Designing a nanobody against a cyanobacterial tetratricopeptide repeat protein

The target, a tetratricopeptide repeat protein from Cyanobacteriota: MSQIQEKHTTAMDLAEAGFTAKLQGNLEQASQLIREAFENEQAAAELIAHQLDAEPSRSILHRSAATLAVDCGEFKAAERLIATALSGNPPEQIAEELKDLFIKINLRPYLERNGINIDNEKINALILKSK

The starting nanobody, numbered sequentially along its chain: QVQLVESGGGLVQTGDSLRLSCAASGRTFSIFYMGWFRQAPGKERELVAAIRLDSGRTYYADFAKGRFTISRDNAKNMLYLRMSSLKPEDTAVYYCAALGHFGYGVDPDNYTYWGQGTQVTVSS

Predicted structure:
Amino acid sequence: MSQIQEKHTTAMDLAEAGFTAKLQGNLEQASQLIREAFENEQAAAELIAHQLDAEPSRSILHRSAATLAVDCGEFKAAERLIATALSGNPPEQIAEELKDLFIKINLRPYLERNGINIDNEKINALILKSK
Amino acid sequence: QVQLVESGGGLVQTGDSLRLSCAASGRTFSIFYMGWFRQAPGKERELVAAIRLDSGRTYYADFAKGRFTISRDNAKNMLYLRMSSLKPEDTAVYYCAALGHFGYGVDPDNYTYWGQGTQVTVSS
Repeated sequence: MSQIQEKHTTAMDLAEAGFTAKLQGNLEQASQLIREAFENEQAAAELIAHQLDAEPSRSILHRSAATLAVDCGEFKAAERLIATALSGNPPEQIAEELKDLFIKINLRPYLERNGINIDNEKINALILKSK
Repeated sequence: QVQLVESGGGLVQTGDSLRLSCAASGRTFSIFYMGWFRQAPGKERELVAAIRLDSGRTYYADFAKGRFTISRDNAKNMLYLRMSSLKPEDTAVYYCAALGHFGYGVDPDNYTYWGQGTQVTVSS
């Protein structure tokens, strides 16, 4: 099993445990496990980052790591992962998912910086429907 | 977008075996989990079995352990459920489902893509 696959499998195990803990109401444990999952998936993405021909795996790992980064509030890491993936050759569907995720994390701050006051419920509904 | 189509349901007798199939098509390369769920009349949808695509690790509901086997053919994008020693309580609509993100693969609320279901009826 490759080092990339080992990191991804570890991230799967940790995320599974984290979401289980969340369902059980153990929110602190869930947060810790999901952060550890993020760290492992990020490591897998970093190991594959320079293998521009390793699609779709390269883009899948970056997307899933970026999604976990957002779950952990690690928005700078999420942006870096998205940018790294988009600078390569992502399959169209994954490229769309990465762009949607970028919009999800940046739309509200952008509107606020520009003095545009939009209902938070409308913004969240729009983001969910676009998925 | 992922499309899932189940087949193989039908009317069988107690003790019979049956194999359900699920054909996956569309943008299937990013699926993390696939699973079989069932819903009997008046009951909530429940896990039967799930499989993680990264490792092939499997999960079974207690009622399924020892009687049901989940398996996958990656080359054909097919998911299977072999059911043996069927009982009247196994009567339900069986659904194929797929999850393309990190999540809890035994929880039906985590699953994004669903088939239309196939009826399995087990008579006494």

Every structure and outcome here reflects a prediction model's view of the interface, and none comes from a laboratory measurement.

1. Is it true that the Phe32→His/Tyr33→Ser/Tyr104→Trp variant binds more poorly than the starting design? Yes, it is predicted to bind far more poorly, so the starting design remains the running best. Originally, binder Phe32 rests against target His8, Met12 and Ser64, Tyr33 touches target Met12 and hydrogen-bonds to Glu16, and Tyr104 meets target Thr20 and Leu23. The variant cannot be placed reliably, and no single substitution can be blamed.

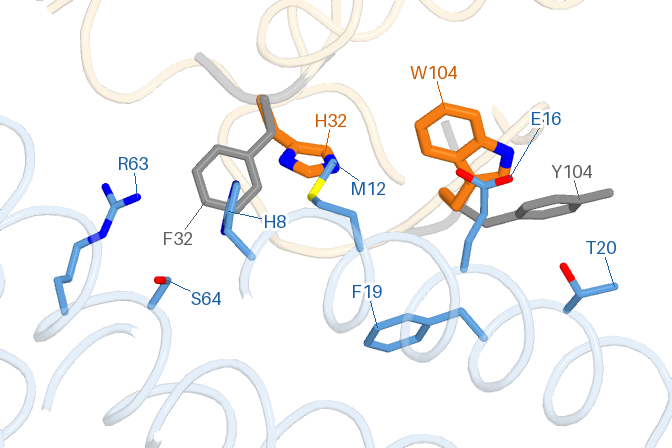
Phe32→His/Tyr104→Trp laid onto the earlier pose near target His8, Met12 and Thr20, with old side chains gray, new ones orange and target residues blue. Only one of the repeated predictions is pictured each time, with dashes for its possible hydrogen bonds; a bond that most other predictions lack is treated as absent in the text.

2. Would Tyr59→Gln disrupt binding? Yes, modelled binding weakens, and the tyrosine stays. In the binder's CDR2 loop, Tyr59 both lies against target Glu16 and hydrogen-bonds to it. Glutamine finds no lasting partner, probably because it lacks the ring's reach and rigidity. A new contact between binder Phe32 and target Ile60 does not compensate.

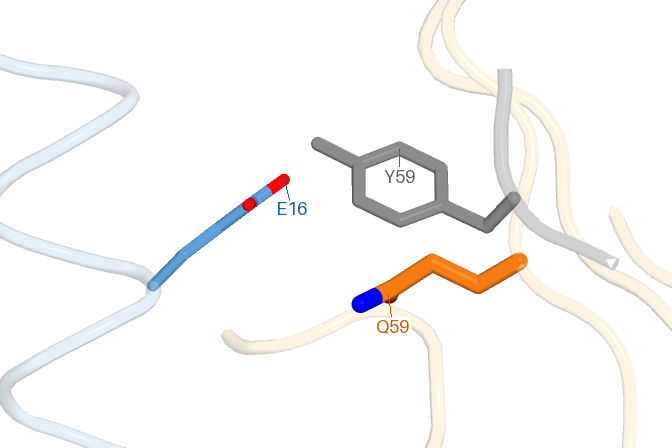
Tyr59→Gln beside target Glu16.

3. Is the nanobody a worse binder after Gly100→Arg? No, it is predicted to bind better and becomes the running best. This CDR3 position keeps its backbone hydrogen bond to target Arg63, while the new side chain forms a salt bridge with target Glu97. That attraction appears to outweigh the cost of bringing another positive charge near Arg63.

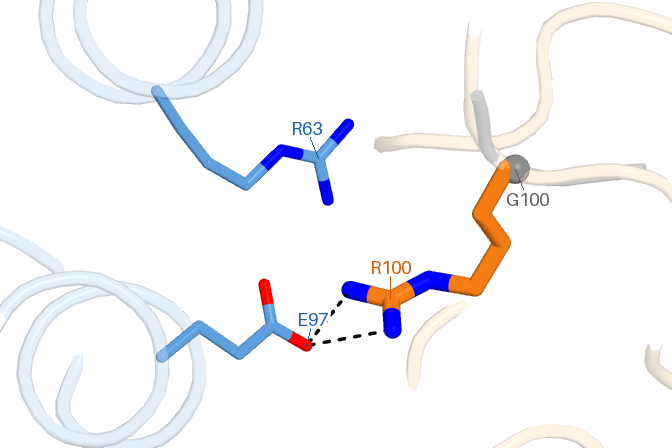
Gly100→Arg with target Arg63 and Glu97.

4. How does Asp54→Glu/Phe102→Ile/Gly105→Phe compare with the running best in affinity? Its computed affinity is higher, and all three substitutions are carried forward. Binder Glu54 keeps the hydrogen bond to target Thr9 and the contact with Met12, and adds His8. Ile102 retains target Met12, Glu41 and Leu68 but gives up Ala11, Ala15 and Ser64. Phe105 leans on target Glu16, where glycine had no stable contact. This variant alone cannot apportion the credit.

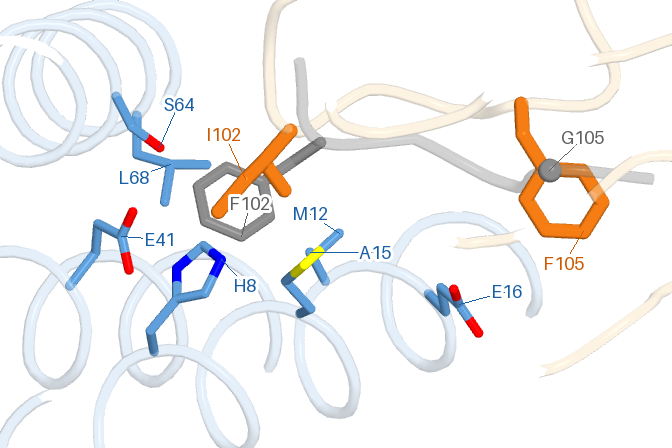
Phe102→Ile/Gly105→Phe with target Met12, Glu16, Glu41 and Leu68.

5. Does Tyr33→Trp/Ile102→Lys undermine what the running best does well? Yes, predicted binding falls sharply, and the variant is discarded. No trustworthy pose emerges, so the reasons are inferred. Tryptophan lacks the hydroxyl that binder Tyr33 offers target Glu16, and lysine brings a charge beside the nonpolar target Met12 and Leu68, even though Glu41 is nearby.

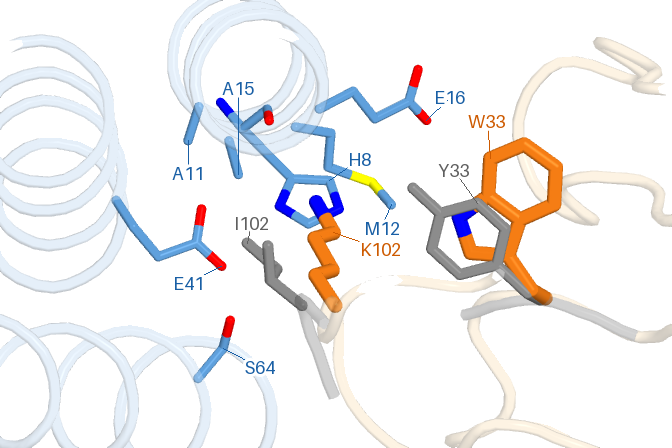
Tyr33→Trp/Ile102→Lys laid onto the earlier pose, with target Met12, Glu16 and Glu41.

6. Does binding get worse or better with Phe32→Met/Arg57→Tyr? Much worse, by prediction, so neither is kept. Binder Met32 still meets target His8 and Met12 but loses the ring's contacts with Ile60 and Ser64. Tyr57 gains contact with target Glu16 and a hydrogen bond to Thr20, whereas arginine only grazed Asp13 and Glu16. Losing the ring at 32, or a positive charge near those acids, could explain the drop.

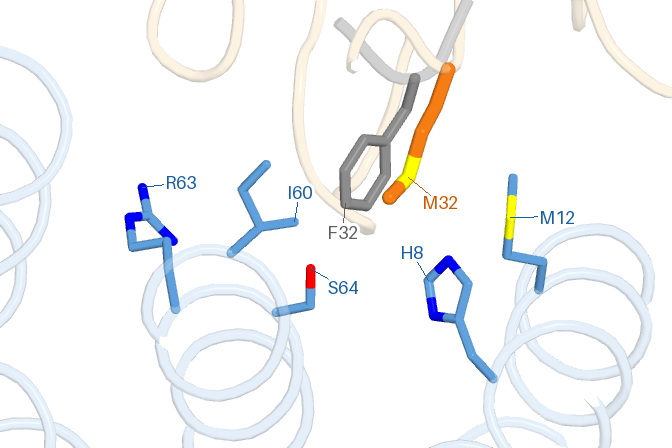
Phe32→Met with target His8, Met12, Ile60 and Ser64.

7. Is it true that Tyr33→Phe/Tyr59→Trp/Arg100→Lys binds more poorly than the running best? Yes, it is expected to bind much more poorly and is set aside. Binder positions 33 and 59 both lose their hydrogen bonds to target Glu16, although Trp59 still rests against it. Lys100 keeps the positive charge but neither the salt bridge to target Glu97 nor the backbone bond to Arg63. Similar side chains need not preserve specific polar contacts.

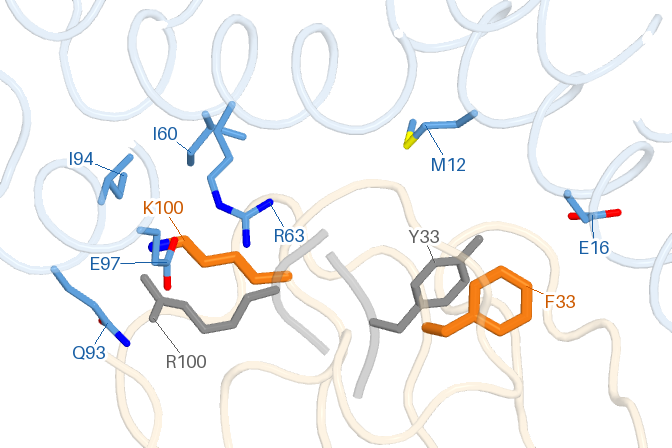
Tyr33→Phe/Arg100→Lys with target Met12, Glu16, Arg63 and Glu97.

8. Would Arg57→Tyr/Tyr113→His disrupt binding? Yes, severely in the model, and the running best stands. Binder Tyr57 again lies against target Glu16, while the shorter His113 in CDR3 only brushes target Gln93, to which tyrosine hydrogen-bonded. Binder Gln1 and Arg27 also lose their hold on Gln93. Arg57→Tyr is shared with variant 6, which makes it a suspect without isolating it.

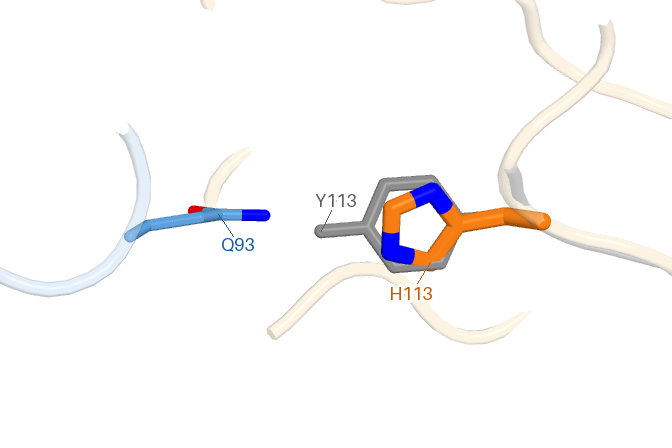
Tyr113→His beside target Gln93, with the old binder laid onto the new pose.

9. Is the nanobody a worse binder after Asp109→Trp? Yes, it is predicted to bind worse, and aspartate is retained. Neither side chain at this CDR3 position touches the target consistently, so the contacts do not explain the result.

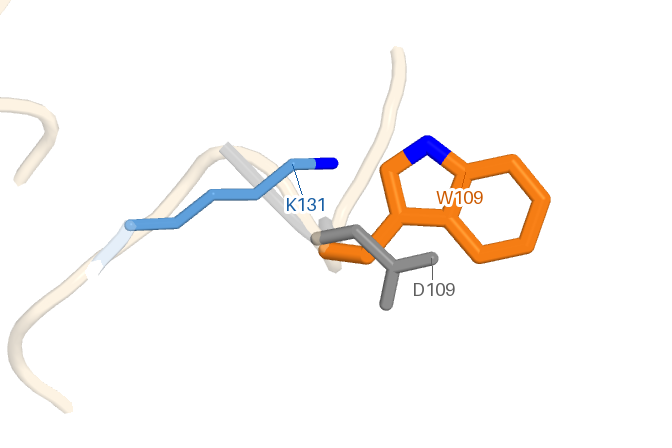
Asp109→Trp with target Lys131.

10. How does the affinity of Tyr33→Asn/Tyr113→Leu compare with that of the running best? Its computed affinity falls far short, and it is dropped. Binder Asn33 loses the tyrosine's contacts with target Met12 and Glu16, and the Leu113 side chain cannot hydrogen-bond to target Gln93. The nanobody also shifts position, and its Ser30 loses a backbone hydrogen bond to target Arg63, suggesting that one or both tyrosines help set its orientation.

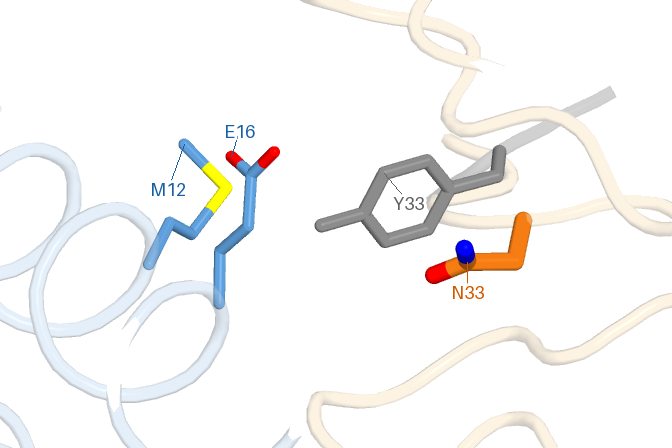
Tyr33→Asn with target Met12 and Glu16.

11. Does Arg27→Gln/Gly103→Arg undermine the running best? No, it improves predicted binding and takes over as the running best. Binder Gly103 only skimmed target Phe19, whereas Arg103 forms a salt bridge with target Asp71. In CDR1, Gln27 gives up most of arginine's contact with target Gln93. The new charge pair is a plausible source of the gain, though the substitutions are not tested separately.

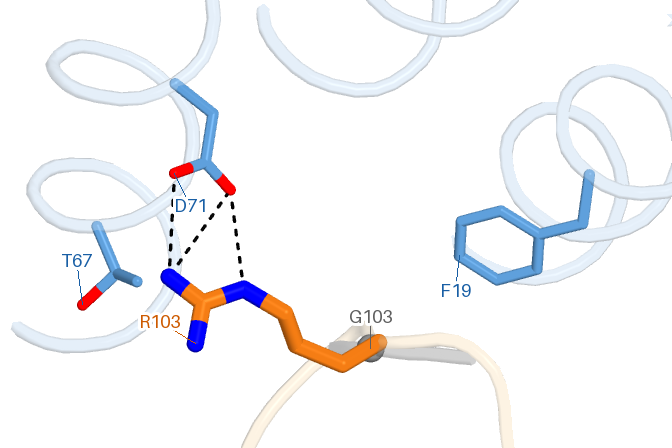
Gly103→Arg with target Phe19, Thr67 and Asp71.

12. Does binding get worse or better with Glu54→Asp/Tyr111→Trp/Tyr113→His? Most likely neither: predicted binding is about the same, and the running best is unchanged. Binder Asp54 keeps the hydrogen bond to target Thr9 and touches Met12, position 111 still has no regular partner, and His113 loses the bond to target Gln93. That bond seems dispensable here, which adds to the suspicion of Arg57→Tyr in variant 8.

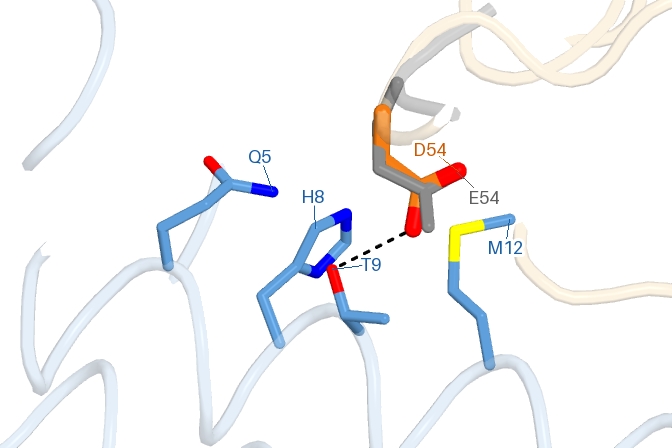
Glu54→Asp with target Gln5, His8, Thr9 and Met12.

13. Is it true that Ile102→Gly binds more poorly than the running best? Yes, the predicted loss is large, so isoleucine stays. Its contacts with target Met12, Glu41 and Leu68 vanish, and glycine only grazes target Ala15 and Phe19. Binder Phe29 and Ser30 also lose contact with target Ile60. Removing the side chain probably leaves a largely nonpolar hollow unfilled and may loosen CDR3.

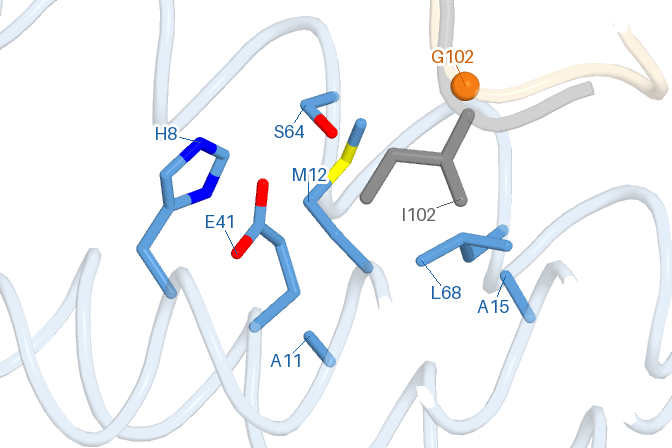
Ile102→Gly with target Met12, Ala15, Glu41 and Leu68.

14. Would Glu54→Asp/Ile102→Phe disrupt binding? Yes, modelled binding is far weaker, and these starting residues are not restored. Binder Phe102 adds target His8, Ala11, Ala15 and Ser64 to isoleucine's contacts, but binder Ser30 loses its backbone bond to target Arg63. Asp54 still bonds to target Thr9 and is tolerated in variant 12, so phenylalanine is the likelier cause. Its bulk may disturb the fit even while touching more of the target.

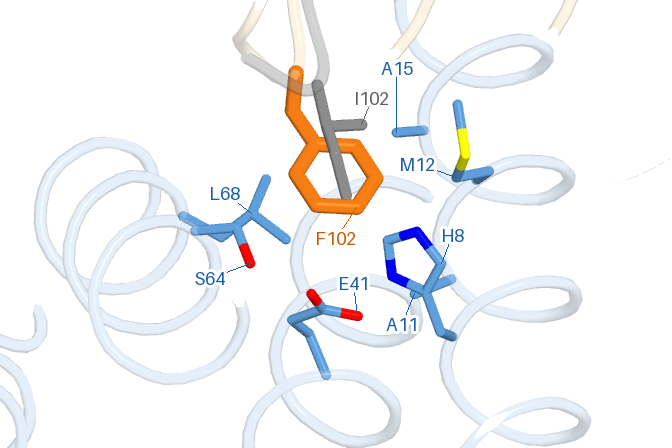
Ile102→Phe with target His8, Ala11, Met12, Ala15 and Ser64.

15. Is the nanobody a worse binder after Tyr33→Thr/Ile102→Asn? Yes, it is predicted to be far worse, and neither substitution is adopted. There is no dependable pose to inspect. Threonine is presumably too short to span target Met12 and Glu16 as tyrosine does, while asparagine sets a polar amide against target Met12 and Leu68.

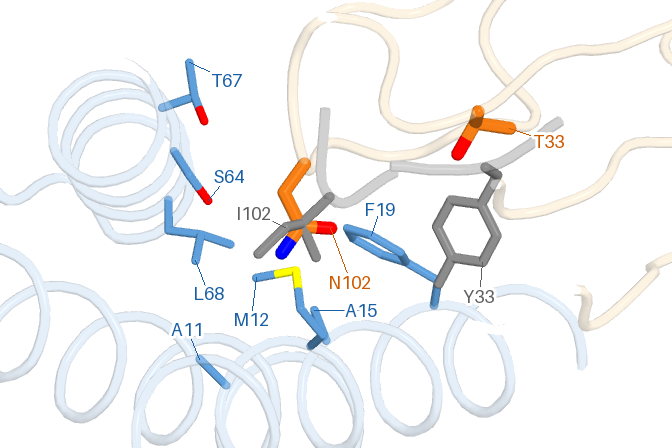
Tyr33→Thr/Ile102→Asn with target Met12, Ala15, Ser64 and Leu68.

16. How does Arg52→Gln/Arg57→Glu measure up to the running best in affinity? It is predicted to fall far short, so both arginines remain. In the running best, binder Arg52 lies on target Met12 and forms salt bridges with Asp13 and Glu16, and Arg57 also pairs with target Glu16. The variant has no reliable pose, but removing positive charges and adding a negative one plausibly turns attraction to this acidic patch into repulsion.

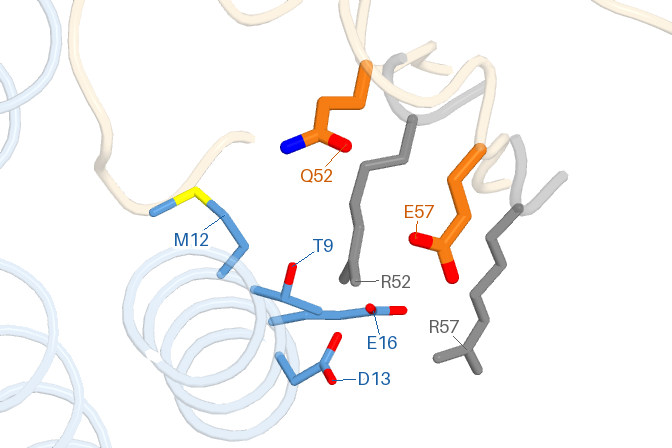
Arg52→Gln/Arg57→Glu with target Thr9, Met12, Asp13 and Glu16.

17. Does Phe29→Leu undermine what the running best does well? No, its predicted binding keeps pace, though it is not carried forward. Binder Phe29 in CDR1 covers target Pro56, Ile60, Pro91 and Ile94, whereas leucine keeps only Pro56. Binder Phe105 also leaves target Glu16. The contacts do not explain why these losses cost so little.

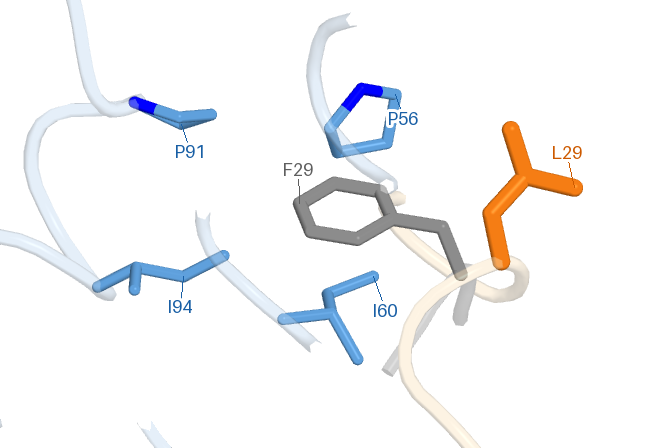
Phe29→Leu with target Pro56, Ile60, Pro91 and Ile94.

The overall best is variant 11, which carries Arg27→Gln/Asp54→Glu/Gly100→Arg/Phe102→Ile/Gly103→Arg/Gly105→Phe. It is predicted to bind far better than the starting design, with a confidently modelled interface.

Its sequence: QVQLVESGGGLVQTGDSLRLSCAASGQTFSIFYMGWFRQAPGKERELVAAIRLESGRTYYADFAKGRFTISRDNAKNMLYLRMSSLKPEDTAVYYCAALRHIRYFVDPDNYTYWGQGTQVTVSS

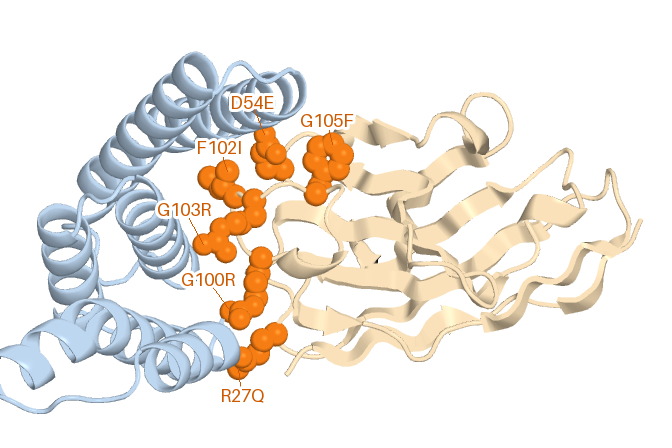
The final complex, with the target pale blue, the binder pale orange and side chains that differ from the start as orange spheres.

What does this target want from a binder? The predictions favor positive charges and hydrogen-bond donors facing its acidic residues. Binder Arg52, Arg57, Tyr33 and Tyr59 gather at the target's Asp13 and Glu16 patch, while Arg100 reaches target Glu97 and Arg103 reaches target Asp71. Single substitutions support Tyr59 and Arg100, and the evidence for the others comes from combinations.

Around target Met12 and Leu68, the predictions favor a medium-sized nonpolar side chain at binder position 102, with isoleucine the best of those tried, and apparently phenylalanine at neighboring position 32. There seems to be more freedom at binder positions 29 (phenylalanine or leucine), 54 (either acid) and 113 (tyrosine or histidine).

The predictions argue against emptying position 102, and probably against making it bulky or polar. They also discourage replacing Tyr33, Tyr59 or the CDR2 arginines, since every variant that does so fares worse, and putting tryptophan at 109. Touching more of the target is no guarantee of better predicted binding.